Substitutions in an antibody Fv modeled against a bacterial copper chaperone

Target, a bacterial copper chaperone: MTITLTVNGMNCGHCTQTITKAIMAIDAKATVETDIPSKTVKVSTEVDREKISAAVVDAGYDVLSIV

Starting Fv: VH: EVQLVQSGAEVKKPGSSVKVSCKASGGTLSDSVFSWVRQAPGQGLEWMGGILFISGTTNYAQKFQGRVTITADESTSTAYMELSSLRSEDTAVYYCARRKTPHSFLTRSWGQGTLVTVSS VL: NFMLTQPHSVSESPGKTVTISCTRSSGNIRNYAVYWYQQRPGSAPTTVIYRLGLRASGVPDRFSGSIDSSSNSASLTISGLKTEDEADYYCQSDDDITGIIVFGGGTKLTVL

Predicted complex (target, then binder):
Amino acid sequence: MTITLTVNGMNCGHCTQTITKAIMAIDAKATVETDIPSKTVKVSTEVDREKISAAVVDAGYDVLSIV
Amino acid sequence: EVQLVQSGAEVKKPGSSVKVSCKASGGTLSDSVFSWVRQAPGQGLEWMGGILFISGTTNYAQKFQGRVTITADESTSTAYMELSSLRSEDTAVYYCARRKTPHSFLTRSWGQGTLVTVSS
Amino acid sequence: NFMLTQPHSVSESPGKTVTISCTRSSGNIRNYAVYWYQQRPGSAPTTVIYRLGLRASGVPDRFSGSIDSSSNSASLTISGLKTEDEADYYCQSDDDITGIIVFGGGTKLTVL
């Protein structure tokens, strides 16, 4: 399953690394694609979308939408 | 989660200044942003400004620019807010609040509040 | 600068559903985070909801948040109302360019 999060505050390479690490901590098999210009994080995962979003929020970023 | 403990209530005269402290414990503070929010009696929450703990970089609400100074002491894990030229309308409960990083505006922790009364 | 407008008060009976609105005066609200805080009398505020149904730890799933782009507003919805939900509720948003934070005026929820 692929979900796309729009994430505010993701403005640097360290930001994308932190977000990726947070997601992979709850699903080590996830694939994560970040794009700073569009503020999107695409996640291939079997973990519930609310848990993925919570991991990003817990890492210190605002989640604006999930599709 | 980080706990925030504020200094005690103060009674001040108009024209004076007040400095409120907010000591943090129970977590990693390095990327934290400490904010100050006040609430006049019977009124809502009003953001005054904040400080990025590690760098000392500040941002103030326009209403308070020139009267508020926010500082941090990393060695004691304490943030401070000083409000000068006090007026009776500055009577309020002053809260410190913490955001985990500068990348989110979510307030994670609130202090217990400090009542500042400005009376002649 | 922008403002967040909330109704002054709302009321509803136990077991029913209430919705509290938060309208942003400028800038498309979908581009900004919106957070909700609960304040019981005599207490500091506590975080209730992250946008889009993310709840702070310990917050019941009967609390939810949503966005309506056509009215440029966010909403906090509380279903299955309990008397313990009686409190003031504040929305918060930001302007990430200037770094300012704005709270709504607050809504007093009465559970009759």

The modeled site centered on target residues Val57 to Asp62, which run from a helix through a loop into a strand, and extended to Gly9 and Cys15. Antibody residues are marked HC (heavy chain) or LC (light chain) and numbered sequentially along each chain; unmarked residues belong to the target. CDR-H3 initially hydrogen-bonded to the target backbone and to Asp62, while the light chain met Asp62, Lys39 and the neighboring helix and strand. All structures were modeled, so every effect on binding is a prediction rather than a measurement.

Step 1 changed LC aspartate 96 to glutamine, and computed binding went up sharply. This CDR-L3 residue exchanged a salt bridge with Lys39 for packing against Asn8. The backbone of LC Asn31 also gained a hydrogen bond to Asn8, and HC Arg108 paired with Asp58. A neutral amide may have let the light chain settle better against Asn8. The variant became the running best.

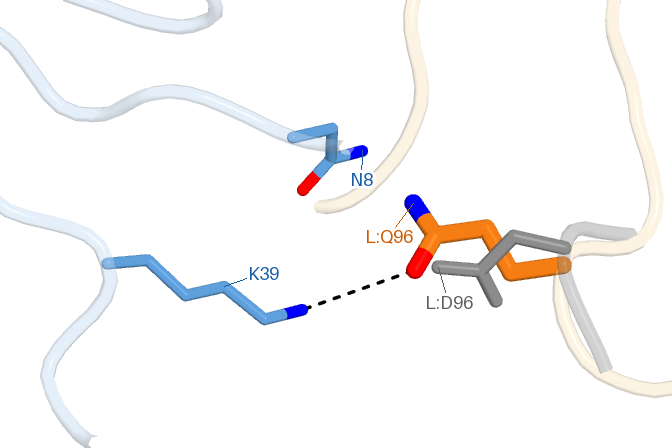
LC aspartate 96 to glutamine, with the old side chain gray, the new one orange, and target Asn8 and Lys39 blue. Throughout, dashed lines are the polar contacts of just the one model drawn; the text counts only contacts that most of the models share.

In step 2, LC leucine 52 to valine was computed to be unfavorable and was dropped. The leucine in CDR-L2 had rested against Ser65, which the shorter valine apparently could not reach. HC Thr101 also lost its packing against Gly60, and HC Arg108 its salt bridge.

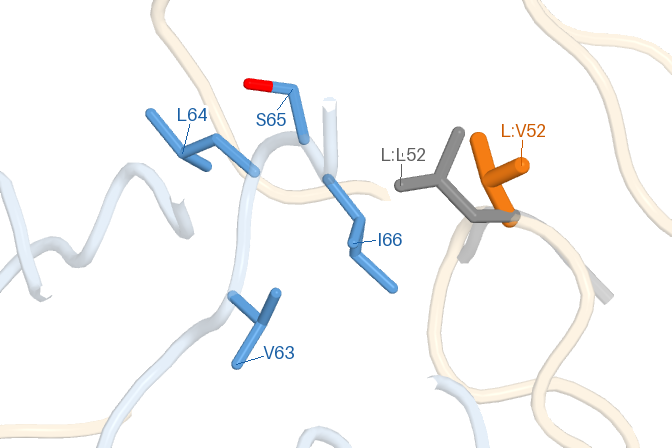
LC leucine 52 to valine, beside target Val63 to Ile66.

Step 3, LC leucine 54 to tyrosine, gave a variant predicted to bind more weakly. Leucine in this CDR-L2 position had lain against the helix at Ser53, Ala54 and Val57. Tyrosine found no stable contact, perhaps because its ring was too bulky, and both the LC Asn31 hydrogen bond and the HC Arg108 salt bridge disappeared. Leucine stayed.

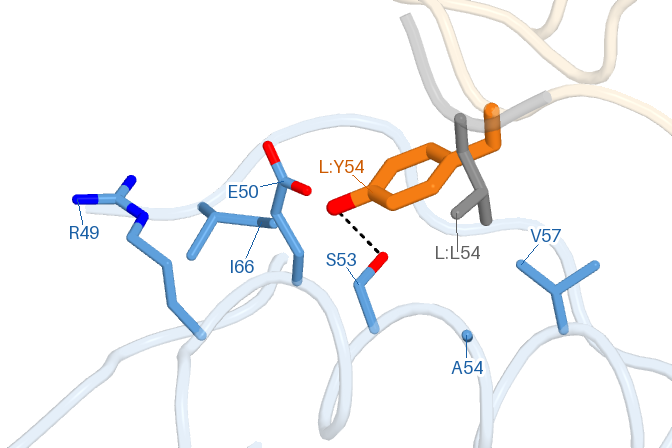
LC leucine 54 to tyrosine, near target Ser53, Ala54 and Val57.

With HC threonine 107 to isoleucine in step 4, computed binding went up. Neither side chain at this CDR-H3 position made lasting contact with the target, so the contacts did not explain the gain. The substitution was carried forward.

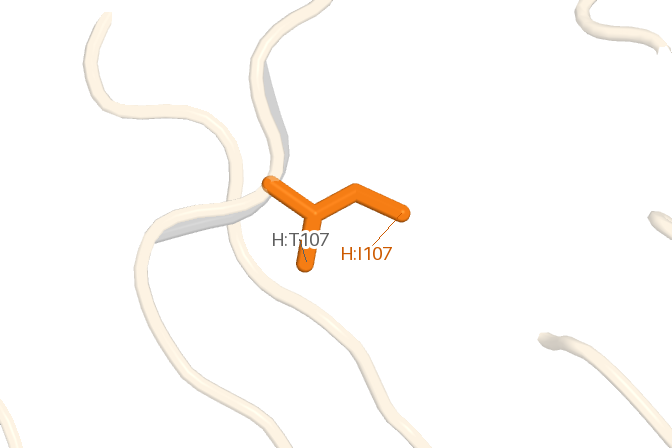
HC threonine 107 to isoleucine, with no target residue near enough to show.

Step 5 returned LC glutamine 96 to aspartate, which was computed to be strongly unfavorable. Aspartate only grazed Asn8 and Lys39, and LC Asn31 lost its hydrogen bond to Asn8. This mirrored step 1 and again suggested that engaging Asn8 mattered more than offering Lys39 an opposite charge. Glutamine was retained.

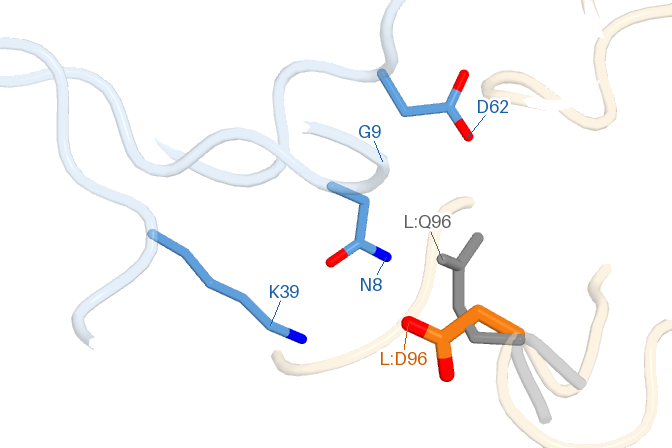
LC glutamine 96 to aspartate, near target Asn8 and Lys39.

Step 6 changed HC serine 104 to methionine, and computed binding went down steeply. The serine in CDR-H3 had hydrogen-bonded to Asp62 while fitting against Gly60 and Tyr61. Methionine spread its packing to Val57 and Asp62 but lacked the hydroxyl, and the backbone bond from HC Phe105 to Asp62 was lost too. Added nonpolar contact seemed a poor replacement for these bonds, and the variant was discarded.

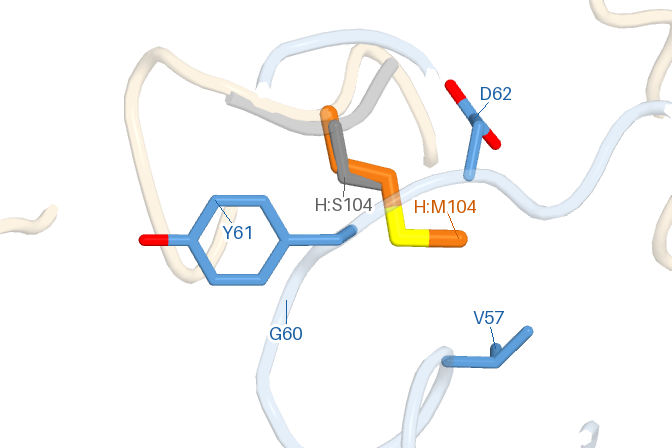
HC serine 104 to methionine, with target Val57, Gly60, Tyr61 and Asp62.

LC tyrosine 35 to asparagine, in step 7, was computed to be unfavorable. The CDR-L1 tyrosine had both lain against Asp62 and hydrogen-bonded to it. Asparagine, though polar, was probably too short to do either. LC Leu52 picked up contact with Val63, but the running best stood.

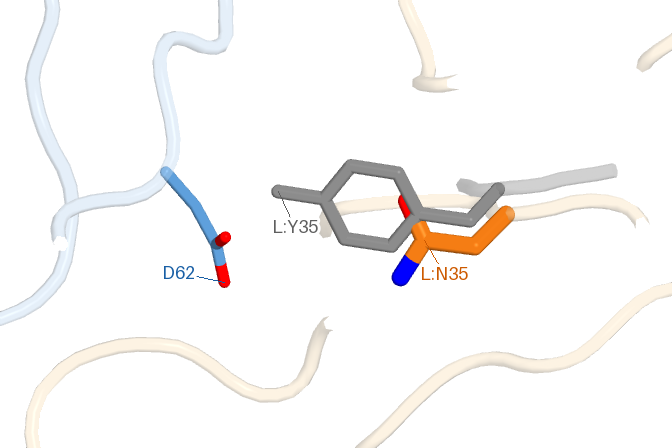
LC tyrosine 35 to asparagine, beside target Asp62.

After HC serine 104 to isoleucine in step 8, the Fv was predicted to bind more weakly. Isoleucine sat against Gly60, Tyr61 and Asp62, but as with methionine, neither it nor HC Phe105 hydrogen-bonded to Asp62. LC Tyr35 also lost its packing there. A nonpolar group again appeared ill suited to this carboxylate and was not kept.

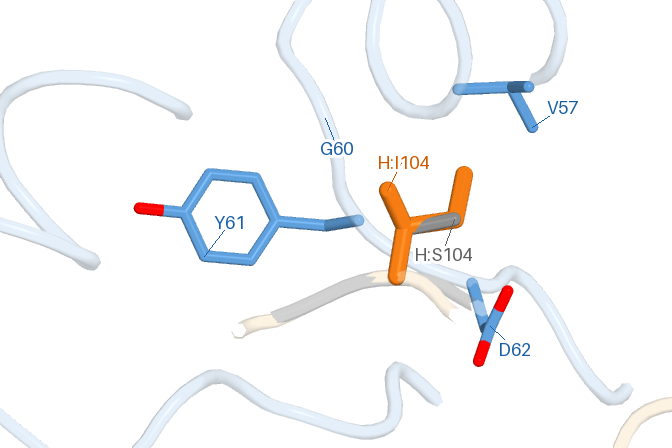
HC serine 104 to isoleucine, with target Val57, Gly60, Tyr61 and Asp62.

In step 9, LC tyrosine 35 to glutamine sent computed binding far down and was rejected. The variant could not be placed reliably on the target, so its contacts were unknown. Removing the ring and hydroxyl that had engaged Asp62 was a plausible cause.

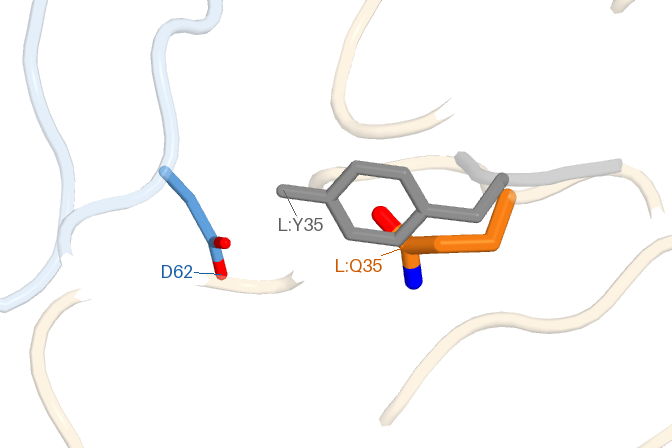
LC tyrosine 35 to glutamine, overlaid on the earlier design's pose beside target Asp62.

Step 10, HC histidine 103 to threonine, was computed to be unfavorable. The CDR-H3 histidine had hydrogen-bonded to the Gly9 backbone and nestled against Gly9, Cys15 and Tyr61. The smaller threonine bonded to the Gly60 backbone instead and no longer touched Cys15, suggesting that reach mattered here. Histidine remained.

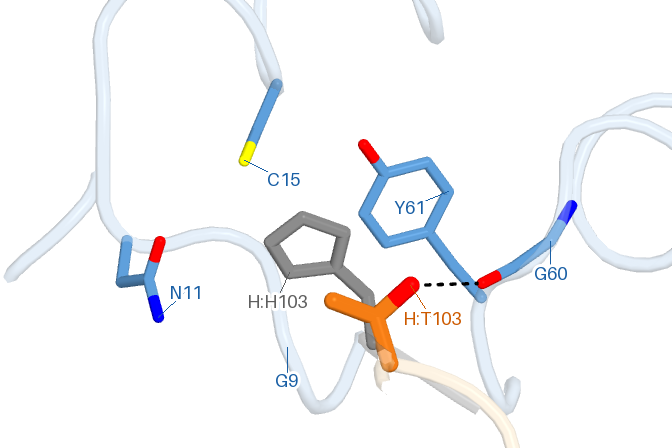
HC histidine 103 to threonine, among target Gly9, Cys15, Gly60 and Tyr61.

Step 11 changed HC serine 104 to threonine, and the Fv was predicted to bind more tightly. Threonine preserved the hydrogen bond to Asp62 and the packing against Gly60 and Tyr61, and added a backbone-to-backbone bond with Gly60. It is branched like isoleucine but keeps a hydroxyl, so it may have steadied the loop while still satisfying Asp62. This became the running best.

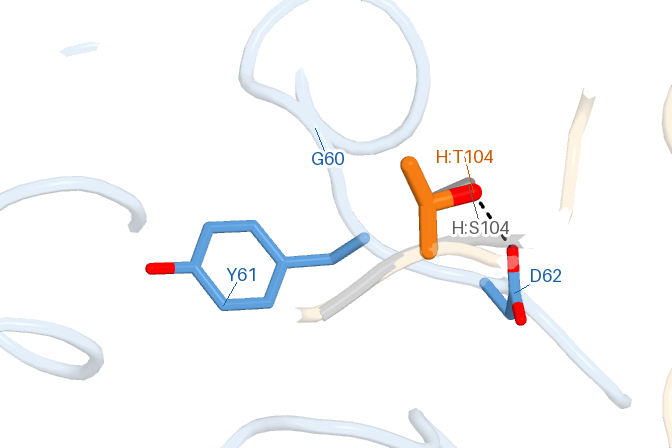
HC serine 104 to threonine, with target Gly60, Tyr61 and Asp62.

With LC aspartate 94 to threonine in step 12, computed binding went down. The CDR-L3 aspartate had sat near the like-charged Asp62, so removing it might have been expected to help. Threonine made no persistent contact, however, and LC Leu54 slipped off Ala54. The contacts gave no clear explanation, and aspartate stayed.

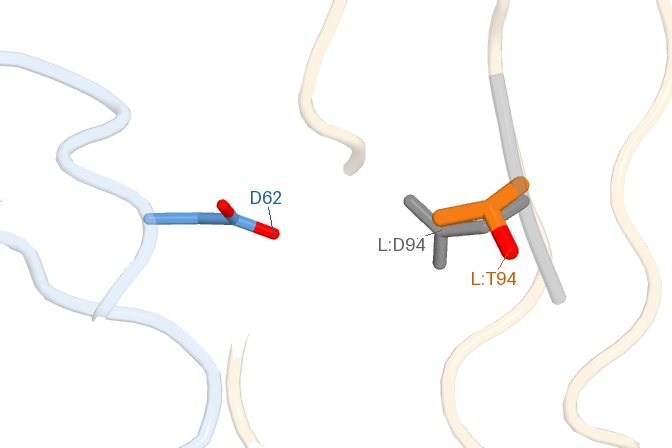
LC aspartate 94 to threonine, near target Asp62.

In step 13, HC histidine 103 to leucine was computed to be highly unfavorable. Leucine still met Gly9 and Tyr61 but gave up Cys15 and the hydrogen bond to Gly9. The backbone bonds from HC Thr104 to Gly60 and from LC Asn31 to Asn8 also vanished, implying that histidine helped position the wider interface. The running best was unchanged.

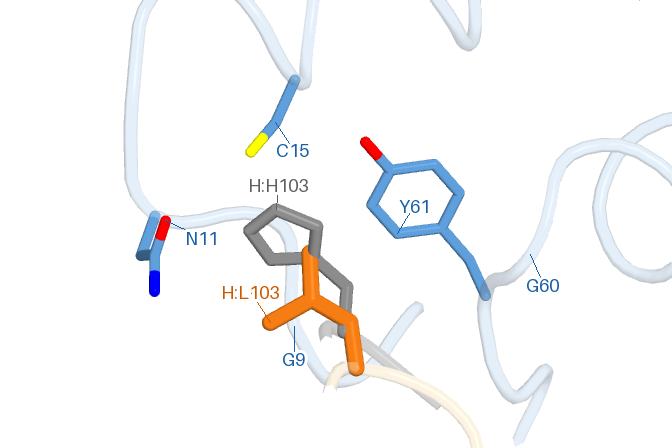
HC histidine 103 to leucine, among target Gly9, Cys15, Gly60 and Tyr61.

Step 14, LC arginine 51 to asparagine, produced a variant predicted to bind more weakly, which was set aside. By then the CDR-L2 arginine only brushed Val63, whereas asparagine hydrogen-bonded to that residue's backbone. The gain may have been outweighed in CDR-H3, where HC Thr104 lost its bond to Gly60 and HC Arg108 its bond to Val57.

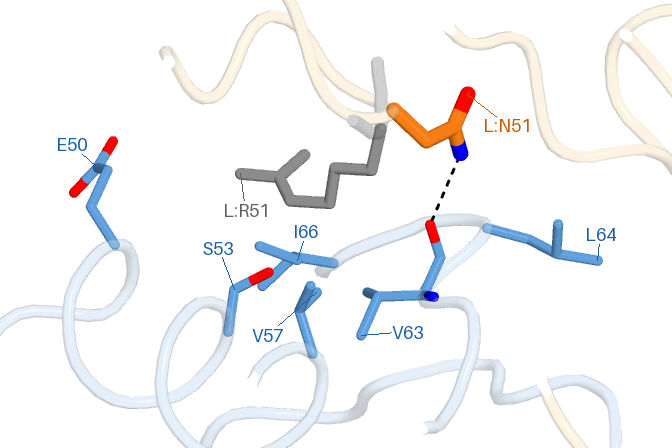
LC arginine 51 to asparagine, near target Val57, Val63 and Leu64.

Step 15 repeated LC tyrosine 35 to asparagine, now alongside HC Thr104, and computed binding again went down. The position lost its hold on Asp62 as before, while HC Arg108 lost its bond to Val57 and LC Leu54 its contact with Ala54. Tyrosine was kept.

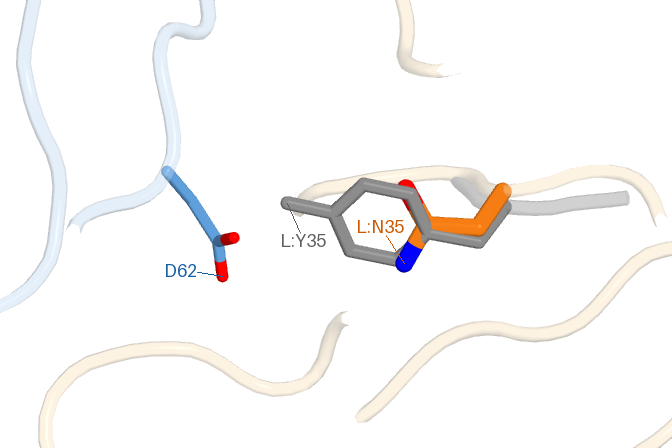
LC tyrosine 35 to asparagine, with target Asp62.

In step 16, LC arginine 30 to glycine left computed binding about level. Both residues only skimmed Leu64, suggesting that this CDR-L1 side chain contributed little. The substitution was not adopted.

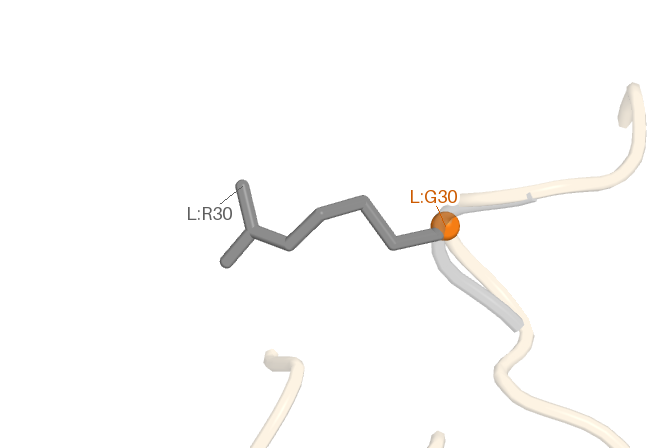
LC arginine 30 to glycine, with no target residue close enough to draw.

HC arginine 108 to asparagine, in step 17, was computed to be roughly neutral. The CDR-H3 arginine had formed a hydrogen bond to the Val57 backbone and a salt bridge with Asp58, and asparagine kept neither. Those interactions may barely have repaid the cost of stripping water from charged groups. Arginine remained in the running best.

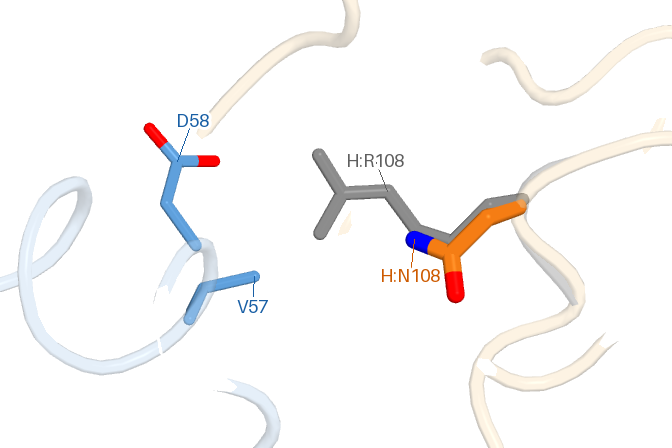
HC arginine 108 to asparagine, beside target Val57 and Asp58.

Step 18 revisited HC histidine 103 to threonine with HC Thr104 present, and the Fv was predicted to bind much more weakly. Threonine again moved its hydrogen bond from Gly9 to Gly60 and lost Cys15, while LC Leu54 shifted from Ala54 toward Glu50 and Ile66. Why the penalty exceeded that in step 10 was unclear. The variant was rejected.

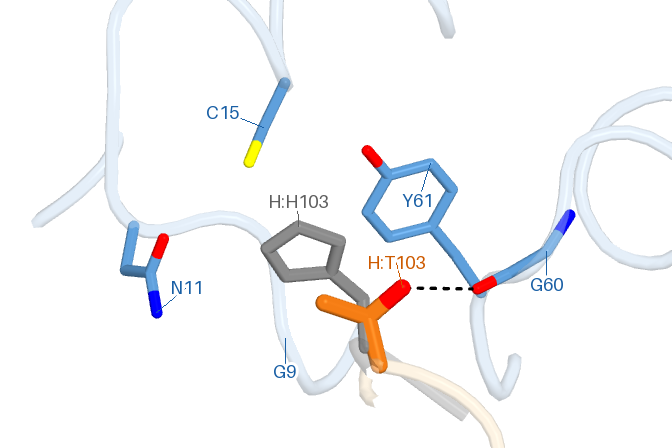
HC histidine 103 to threonine, with target Gly9, Cys15, Gly60 and Tyr61.

The best design overall combined LC Gln96, HC Ile107 and HC Thr104, and was predicted to bind far more tightly than the starting Fv, with a confidently modeled interface.

Final Fv: VH: EVQLVQSGAEVKKPGSSVKVSCKASGGTLSDSVFSWVRQAPGQGLEWMGGILFISGTTNYAQKFQGRVTITADESTSTAYMELSSLRSEDTAVYYCARRKTPHTFLIRSWGQGTLVTVSS VL: NFMLTQPHSVSESPGKTVTISCTRSSGNIRNYAVYWYQQRPGSAPTTVIYRLGLRASGVPDRFSGSIDSSSNSASLTISGLKTEDEADYYCQSDDQITGIIVFGGGTKLTVL

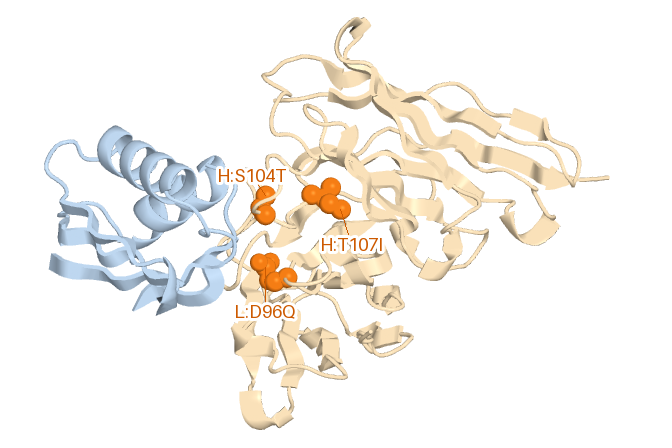
The final complex, with the target pale blue, the Fv pale orange and side chains differing from the start as orange spheres.

Taken together, the predictions favored hydrogen-bond donors around target Asp62: a small hydroxyl side chain at HC 104, preferably threonine, the backbone of HC Phe105, and the long aromatic reach of LC Tyr35. They also favored histidine at HC 103 spanning Gly9, Cys15 and Tyr61, neutral glutamine at LC 96 against Asn8, and leucines at LC 52 and LC 54 toward Ser65 and the helix. HC Ile107, LC Asp94 and LC Arg51 were preferred for less evident reasons, while HC Arg108 and LC Arg30 each tolerated the replacement tried. The predictions argued against nonpolar residues at HC 104, threonine or leucine at HC 103, amides at LC 35, a bulky ring at LC 54 and aspartate at LC 96.